The target was molybdopterin-guanine dinucleotide biosynthesis protein B from Euryarchaeota.

Target sequence: MKVIAVVGTKKTGKTTLVEALVRSLAKHGKVGTVKNMVDHPVDRGDTRRHFDAGADVVIGLGEARLLVRRDRGDLESALAELEREGMDYAVVEGFKNSSLFKIVMADIEVSNMVRRVRLPEVDEDLVAELAEMVRGMEDYKTAG

Starting antibody Fv, numbered sequentially along each chain: VH: QVQLQESGPGLVKPSETLSLTCTVSGFSYTKYYDHWVRQAPGKGLEWLGVIDYDGRTSYNTPFTSRLTISVDTSKNQFSLKLSSVTAADTAVYYCARLRSSERAHWGQGTLVTVSS VL: EIVLTQSPDFQSVTPKEKVTITCRASQSVVLLLHWYQQKPDQSPKLLIKVAFLRASGIPSRFSGSGSGTDFTLTINSLEAEDAATYYCQQIFSAPTTFGQGTKLEIK

A model of the two together, with the target as the first chain:
Amino acid sequence: MKVIAVVGTKKTGKTTLVEALVRSLAKHGKVGTVKNMVDHPVDRGDTRRHFDAGADVVIGLGEARLLVRRDRGDLESALAELEREGMDYAVVEGFKNSSLFKIVMADIEVSNMVRRVRLPEVDEDLVAELAEMVRGMEDYKTAG
Amino acid sequence: QVQLQESGPGLVKPSETLSLTCTVSGFSYTKYYDHWVRQAPGKGLEWLGVIDYDGRTSYNTPFTSRLTISVDTSKNQFSLKLSSVTAADTAVYYCARLRSSERAHWGQGTLVTVSS
Amino acid sequence: EIVLTQSPDFQSVTPKEKVTITCRASQSVVLLLHWYQQKPDQSPKLLIKVAFLRASGIPSRFSGSGSGTDFTLTINSLEAEDAATYYCQQIFSAPTTFGQGTKLEIK
């Protein structure tokens, strides 16, 4: 599984680039995502009420399958899950302190930066170039 | 087809200012980086500096006091001025335009000789 | 400043042989290394971007590999037209720098 992170600060366009990368990579294989959701609620509505009542696992069946687990895990466990699900690519939004190769959308210093991108530079050709890079990268090695 | 062409005097006297212009044709994008690179006779490539599409410049450290890179968007041109030249500045000067960092379009190069 | 050291400086090679050129960076540039080909009296031509990705129109006999500090350009079956000087360039940090070059000649 090829893994790339998109990192930056608030409102630098991370989600915009992630969405474009997912759309491009999905033409070539199965794509999973992992998002750092520090400031986001788990869920809303009735499934949230089940979770708040103490359910350890909540499943919602609608337009898609929703799965909420009380044990959130970590980035490594999330990536291992995507690999088990047969994903060819994983696009990670956030986790700037991880060891992942990163596309950086801000003036921040991180390890394993492979590209710095400003939001105005994002167009169809840039996204295609980044997707081609991701497809050519070595597979990510999950711990164990 | 994108084409870049360097133009300017081939001979410059010591202590004077070397001035070159790069003219770009066939390029339709607005987000690009314009570079100058030089190569002294029989030597390797030396990066001089860059100007981005917002007018921000970055210069190689030995040149920060002598180098000015500028752009004229109405003429699709960018320029190099290197002041206080010596014989050590004799080189082939290349202009290059990068779209989004990967697609480099290079000029043919122009030899500038610094001699009395 | 990041110094790039290429090896060898010069190599005389027979057509159809495999050629390997190395580039060592003084500090990690992750994947941000390009390879260029320069023929006599010509401008540099981009061969390989981001360590491994062939530029548009580059023949499949050219390949790149490596990450961090150690990078390799490989020509799997040398053709006469491949006689040139090859440069690596790091684009990780300003000032961007080039290796000293590797000259390939045909025997």

All structures and binding effects described here were inferred by computation, not observed in experiments.

## Trial 1: Light-chain Phe52

Computed binding went down sharply with light-chain p.Phe52Thr in CDR-L2. The phenylalanine had rested against target Met133, Gly136 and Met137, whereas the threonine variant could not be reliably placed on the target. This largely nonpolar patch probably needed more hydrophobic bulk than threonine offered. Phe52 was retained.

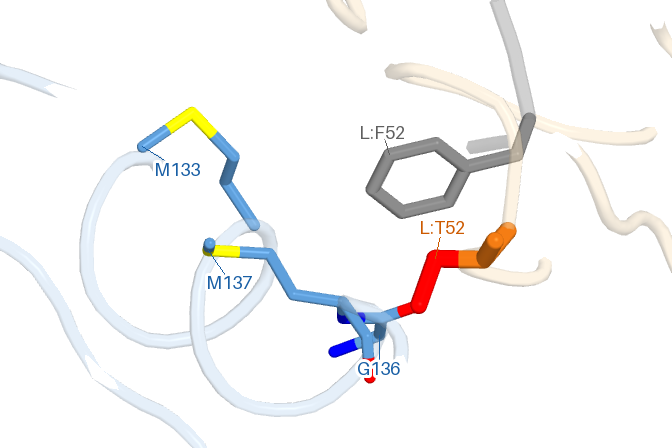
Light-chain p.Phe52Thr, with the old side chain in gray, the new one in orange, and target Met133, Gly136 and Met137 in blue. Each close-up shows one of several predicted models, with close polar atoms joined by dashes; the description keeps to bonds found in a majority of the models.

## Trial 2: Light-chain Phe92

With light-chain p.Phe92Tyr in CDR-L3, computed binding went up. Both rings lay against target Met113, so the local contacts did not explain the gain. Elsewhere, light-chain Lys49 formed a salt bridge with target Glu132, although its contribution was uncertain. This variant became the best design so far.

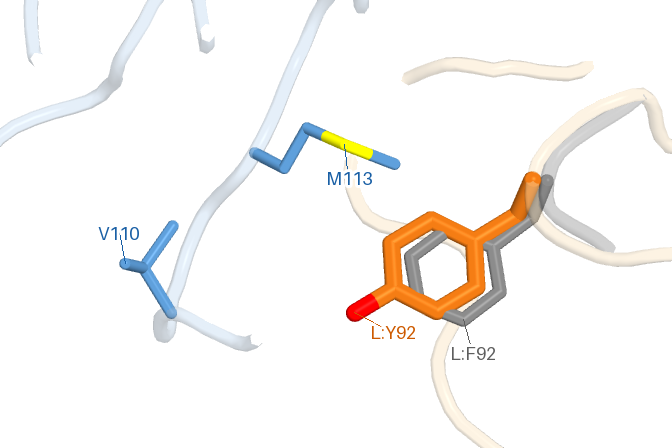
Light-chain p.Phe92Tyr beside target Val110 and Met113.

## Trial 3: Light-chain Leu32

Light-chain p.Leu32Asn in CDR-L1 sent computed binding up and was carried forward. Leucine had nestled against target loop residues Met113 and Val114. Asparagine kept the Val114 contact and hydrogen-bonded to the Met113 backbone, suggesting that its amide satisfied a polar group that leucine could not. Meanwhile, light-chain Lys49 lost its salt bridges to target Glu129 and Glu132, and heavy-chain Glu102 no longer lay near the like-charged Glu132.

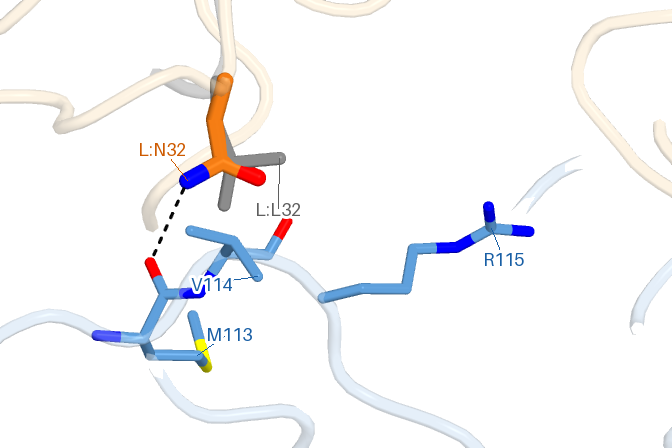
Light-chain p.Leu32Asn with target Met113, Val114 and Arg115.

## Trial 4: Heavy-chain Tyr33

After heavy-chain p.Tyr33Leu in CDR-H1, computed binding went down. Tyrosine had both pressed against target Glu121 and hydrogen-bonded to it, while leucine made no lasting contact. The shorter side chain, lacking a hydroxyl, apparently could replace neither interaction, and Tyr33 stayed.

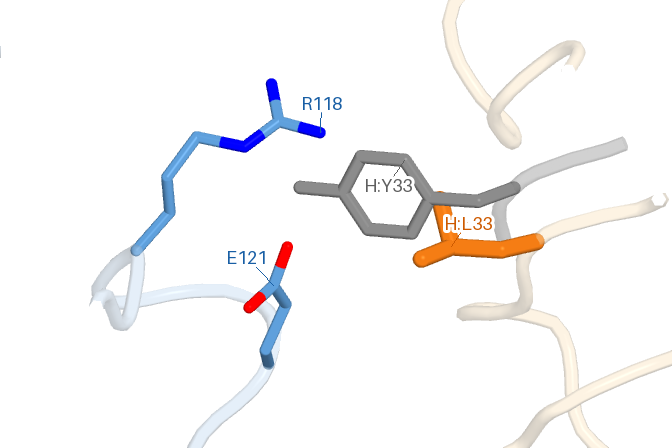
Heavy-chain p.Tyr33Leu near target Arg118 and Glu121.

## Trial 5: Heavy-chain Asp52

Heavy-chain p.Asp52Tyr in CDR-H2 drove computed binding far down and was discarded. Aspartate had formed a salt bridge with target Arg118, but tyrosine found no stable partner, and neighboring heavy-chain Tyr53 stopped packing against that arginine. Removing the negative charge and adding bulk probably both disturbed the site.

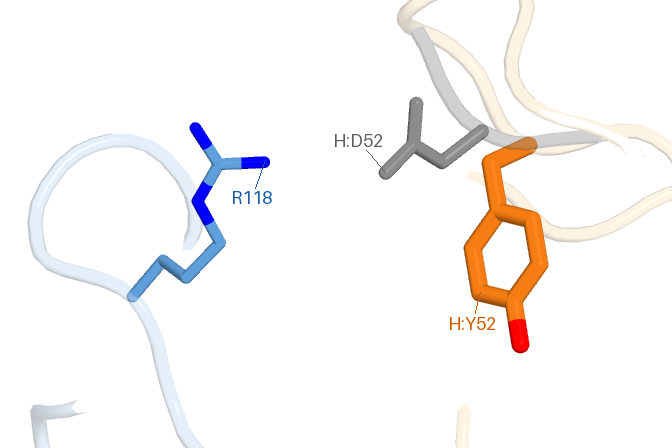
Heavy-chain p.Asp52Tyr beside target Arg118.

## Trial 6: CDR-H2, CDR-H3 and CDR-L1

When heavy-chain p.Tyr53Phe and p.Arg99Lys were combined with light-chain p.Leu31Arg, computed binding went down steeply. Heavy-chain Phe53 lacked the tyrosine's hydrogen bonds to target Arg118 and Glu121, and its ring lay against Pro120 and Glu121. Heavy-chain Lys99 preserved the arginine's salt bridge to target Asp123 and added one to Asp125.

Light-chain Arg31 gave up the leucine's packing against target Phe101 and Val114 and only grazed Gly136 and Glu138. A charge at this hydrophobic patch was a plausible liability, but the trial did not separate the mutations. None was kept.

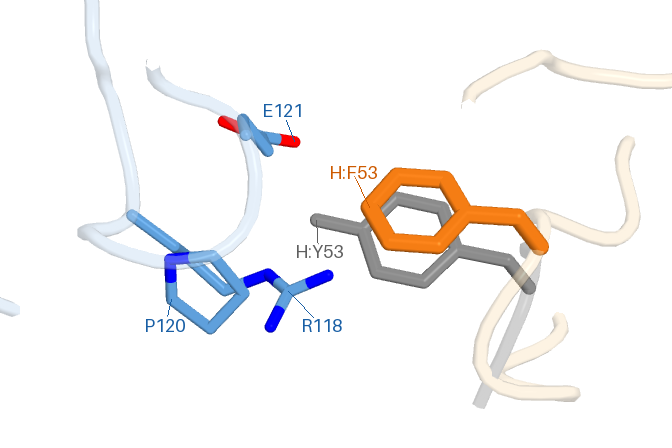
Heavy-chain p.Tyr53Phe with target Arg118, Pro120 and Glu121, the old binder superimposed on the new pose.

## Trial 7: Light-chain Asn32

Light-chain p.Asn32Ile took computed binding far below that of the best design so far. Isoleucine contacted target Met113 and Val114 but could not hydrogen-bond to the Met113 backbone, and a regained salt bridge between light-chain Lys49 and target Glu129 did not compensate. Since leucine had also fared worse than asparagine, the backbone bond appeared more valuable here than hydrophobic contact. Asn32 remained.

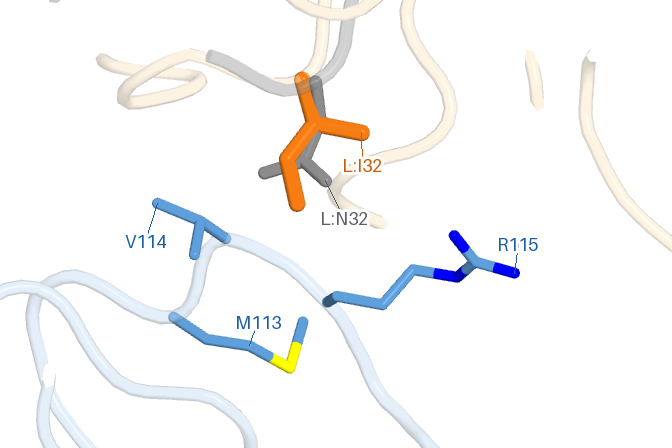
Light-chain p.Asn32Ile alongside target Met113, Val114 and Arg115.

## Trial 8: CDR-H1, CDR-H3 and the light-chain framework

Heavy-chain p.Tyr29Arg and p.Ser100Phe, together with light-chain p.Lys49Phe, left computed binding essentially unchanged. Heavy-chain Ser100 had only brushed target Arg115 and Glu129, whereas Phe100 lay against Arg115, Arg116, Glu121 and Leu126 and made a backbone hydrogen bond to Arg115. Light-chain Asn32 also gained a hydrogen bond to the target Val114 backbone.

Conversely, heavy-chain position 29 lost its faint contact with target Asp123 and Asp125, as did light-chain position 49 with target Glu129 and Glu132. The added contacts brought no evident net benefit, and the set was not adopted.

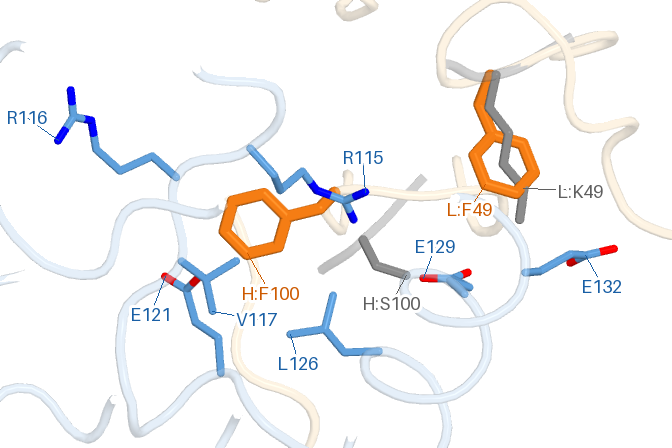
Heavy-chain p.Ser100Phe and light-chain p.Lys49Phe among target residues including Arg115, Arg116, Glu121, Leu126, Glu129 and Glu132.

## Trial 9: Heavy-chain Glu102

Computed binding went up with heavy-chain p.Glu102His in CDR-H3. Glutamate had made only marginal contact with target Glu129, a helix residue of the same charge. Histidine hydrogen-bonded to Glu129 and settled against both it and target Arg115. Exchanging a potentially repulsive acid for a hydrogen-bond donor likely explained the gain, and His102 joined the best design so far.

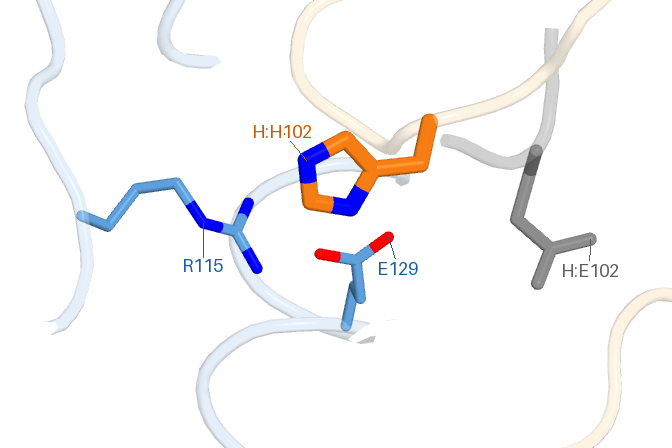
Heavy-chain p.Glu102His with target Arg115 and Glu129.

## Trial 10: CDR-H3 and CDR-L1

The combination of heavy-chain p.Arg99Ser and p.Ser100Pro with light-chain p.Leu31Tyr moved computed binding up, and all were carried forward. Heavy-chain Ser99 lost the arginine's salt bridges to target Asp123 and Asp125. Heavy-chain Pro100 kept the backbone hydrogen bond to target Arg115 and the packing against Glu121 that serine had by then acquired, but lost the hydrogen bond to Glu121 and the contact with Leu126.

Light-chain Tyr31 retained the leucine's contacts with target Phe101 and Met137, relinquished Val114 and Met133, and hydrogen-bonded to the Glu138 backbone. Light-chain Val50 now met target Met133. The new bond, or stiffening of the loop by proline, may have helped, but no single mutation could be credited.

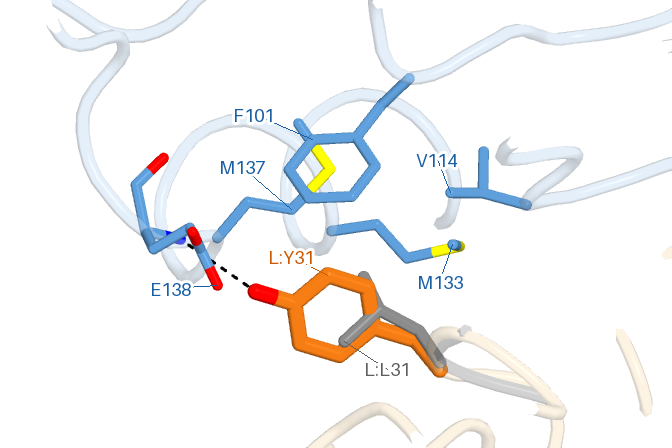
Light-chain p.Leu31Tyr with target Phe101, Val114, Met133, Met137 and Glu138.

## Trial 11: Heavy-chain Tyr53

Tested alone, heavy-chain p.Tyr53Phe left computed binding about level. The ring still rested on target Arg118 and Glu121, although the hydrogen bonds to them vanished and heavy-chain His102 lost its packing against target Arg115. The hydroxyl thus seemed dispensable, which pointed toward the other mutations in trial 6, albeit in a different background. Tyr53 was kept.

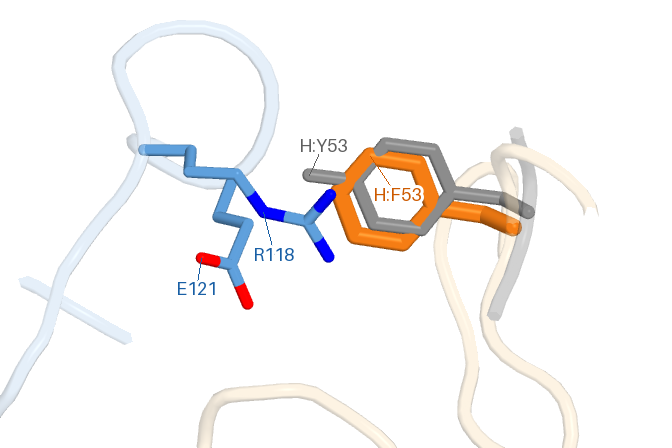
Heavy-chain p.Tyr53Phe beside target Arg118 and Glu121.

## Trial 12: Light-chain Phe52

Computed binding held roughly steady with light-chain p.Phe52Tyr, which was not adopted. Tyrosine preserved the packing against target Met133 and Gly136 and added hydrogen bonds to the Met133 and Met137 backbones. Light-chain Tyr31 gained a hydrogen bond to target Glu138, while light-chain Val50 lost contact with Met133. Taken with the threonine result, this suggested that the ring's packing mattered more than extra polar bonds.

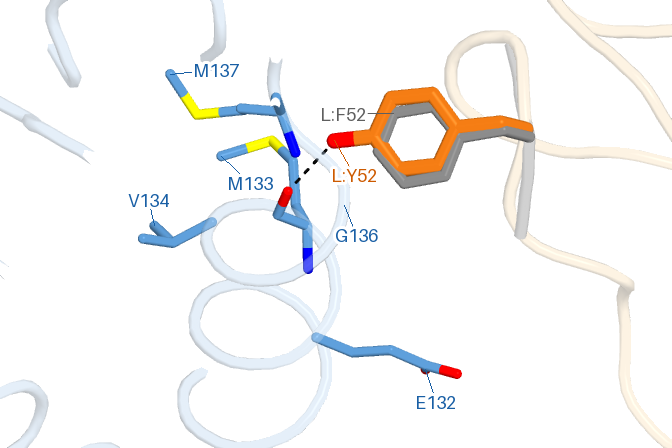
Light-chain p.Phe52Tyr with target Glu132, Met133, Val134, Gly136 and Met137.

## Trial 13: CDR-L2 and CDR-L3

Together, light-chain p.Val50His, p.Phe52Met and p.Tyr92Glu brought computed binding down. His50 lay against target Glu129 instead of Met133, Met52 maintained the phenylalanine's contacts with target Met133 and Gly136, and Glu92 scarcely reached target Met113, where tyrosine had packed. Poorer hydrophobic coverage of these target methionines was a possible cause, though the individual effects were unresolved. The best design so far was unchanged.

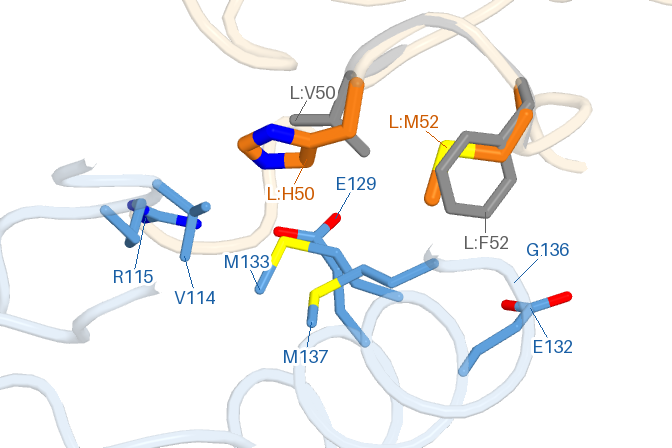
Light-chain p.Phe52Met and p.Val50His among target residues including Glu129, Met133, Gly136 and Met137.

## Trial 14: Light-chain Tyr31

Following light-chain p.Tyr31Trp, computed binding went down. Tryptophan kept the contacts with target Phe101 and Met137 and added Val114, but lost the hydrogen bond to the Glu138 backbone. Light-chain Val50 also parted from target Met133. The larger ring apparently could not offset these losses, so Tyr31 stayed.

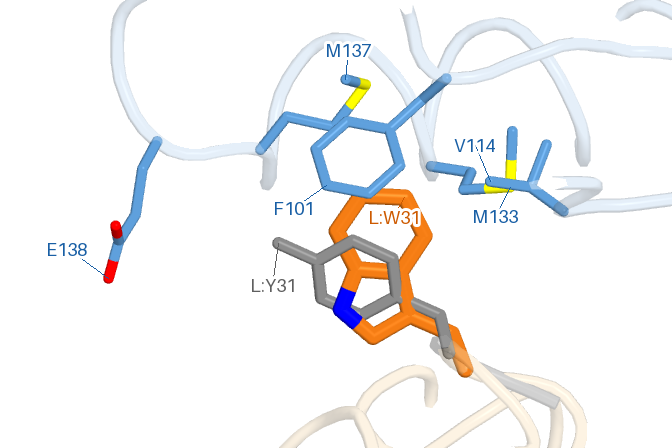
Light-chain p.Tyr31Trp with target Phe101, Val114, Met133, Met137 and Glu138.

## The resulting design and the target's preferences

The best design overall came from trial 10, with a confidently modelled interface and computed binding far above that of the start. It carried heavy-chain p.Arg99Ser, p.Ser100Pro and p.Glu102His, and light-chain p.Leu31Tyr, p.Leu32Asn and p.Phe92Tyr.

Its sequence: VH: QVQLQESGPGLVKPSETLSLTCTVSGFSYTKYYDHWVRQAPGKGLEWLGVIDYDGRTSYNTPFTSRLTISVDTSKNQFSLKLSSVTAADTAVYYCARLSPSHRAHWGQGTLVTVSS VL: EIVLTQSPDFQSVTPKEKVTITCRASQSVVYNLHWYQQKPDQSPKLLIKVAFLRASGIPSRFSGSGSGTDFTLTINSLEAEDAATYYCQQIYSAPTTFGQGTKLEIK

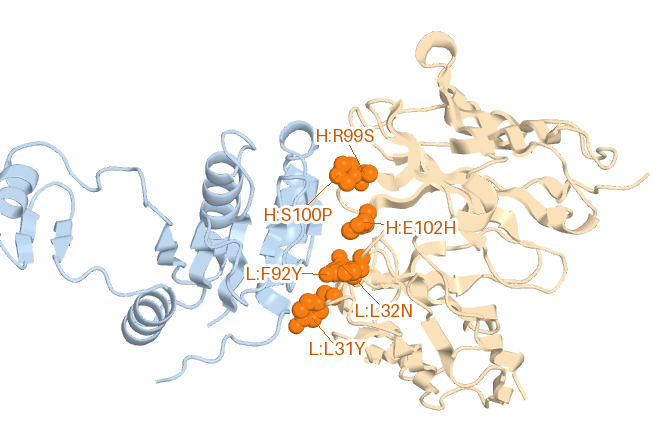
The whole final complex, with the target in pale blue, the binder in pale orange, and side chains that differ from the start as orange spheres.

On the heavy chain, the predictions favored side chains that complemented the target's charged surface: an acid at position 52 for Arg118, tyrosine at 33 for Glu121, an aromatic ring at 53 against both, and histidine rather than glutamate at 102 for Glu129. Salt bridges from position 99 were expendable, at least alongside the accompanying mutations.

On the light chain, they favored hydrophobic packing combined with well-placed hydrogen bonds to the target backbone. This meant phenylalanine or tyrosine at 52 over target Met133 and Gly136, tyrosine at 92 against Met113, asparagine at 32 for the Met113 backbone, and tyrosine at 31 spanning Phe101, Met137 and the Glu138 backbone.

The predictions argued against threonine at light-chain 52, aliphatic residues at light-chain 32, tryptophan at light-chain 31, leucine at heavy-chain 33 and a bulky neutral ring at heavy-chain 52. More tentatively, because these mutations were tested only in combinations, they disfavored charged side chains at light-chain 31 and 92, where the target presented a nonpolar surface.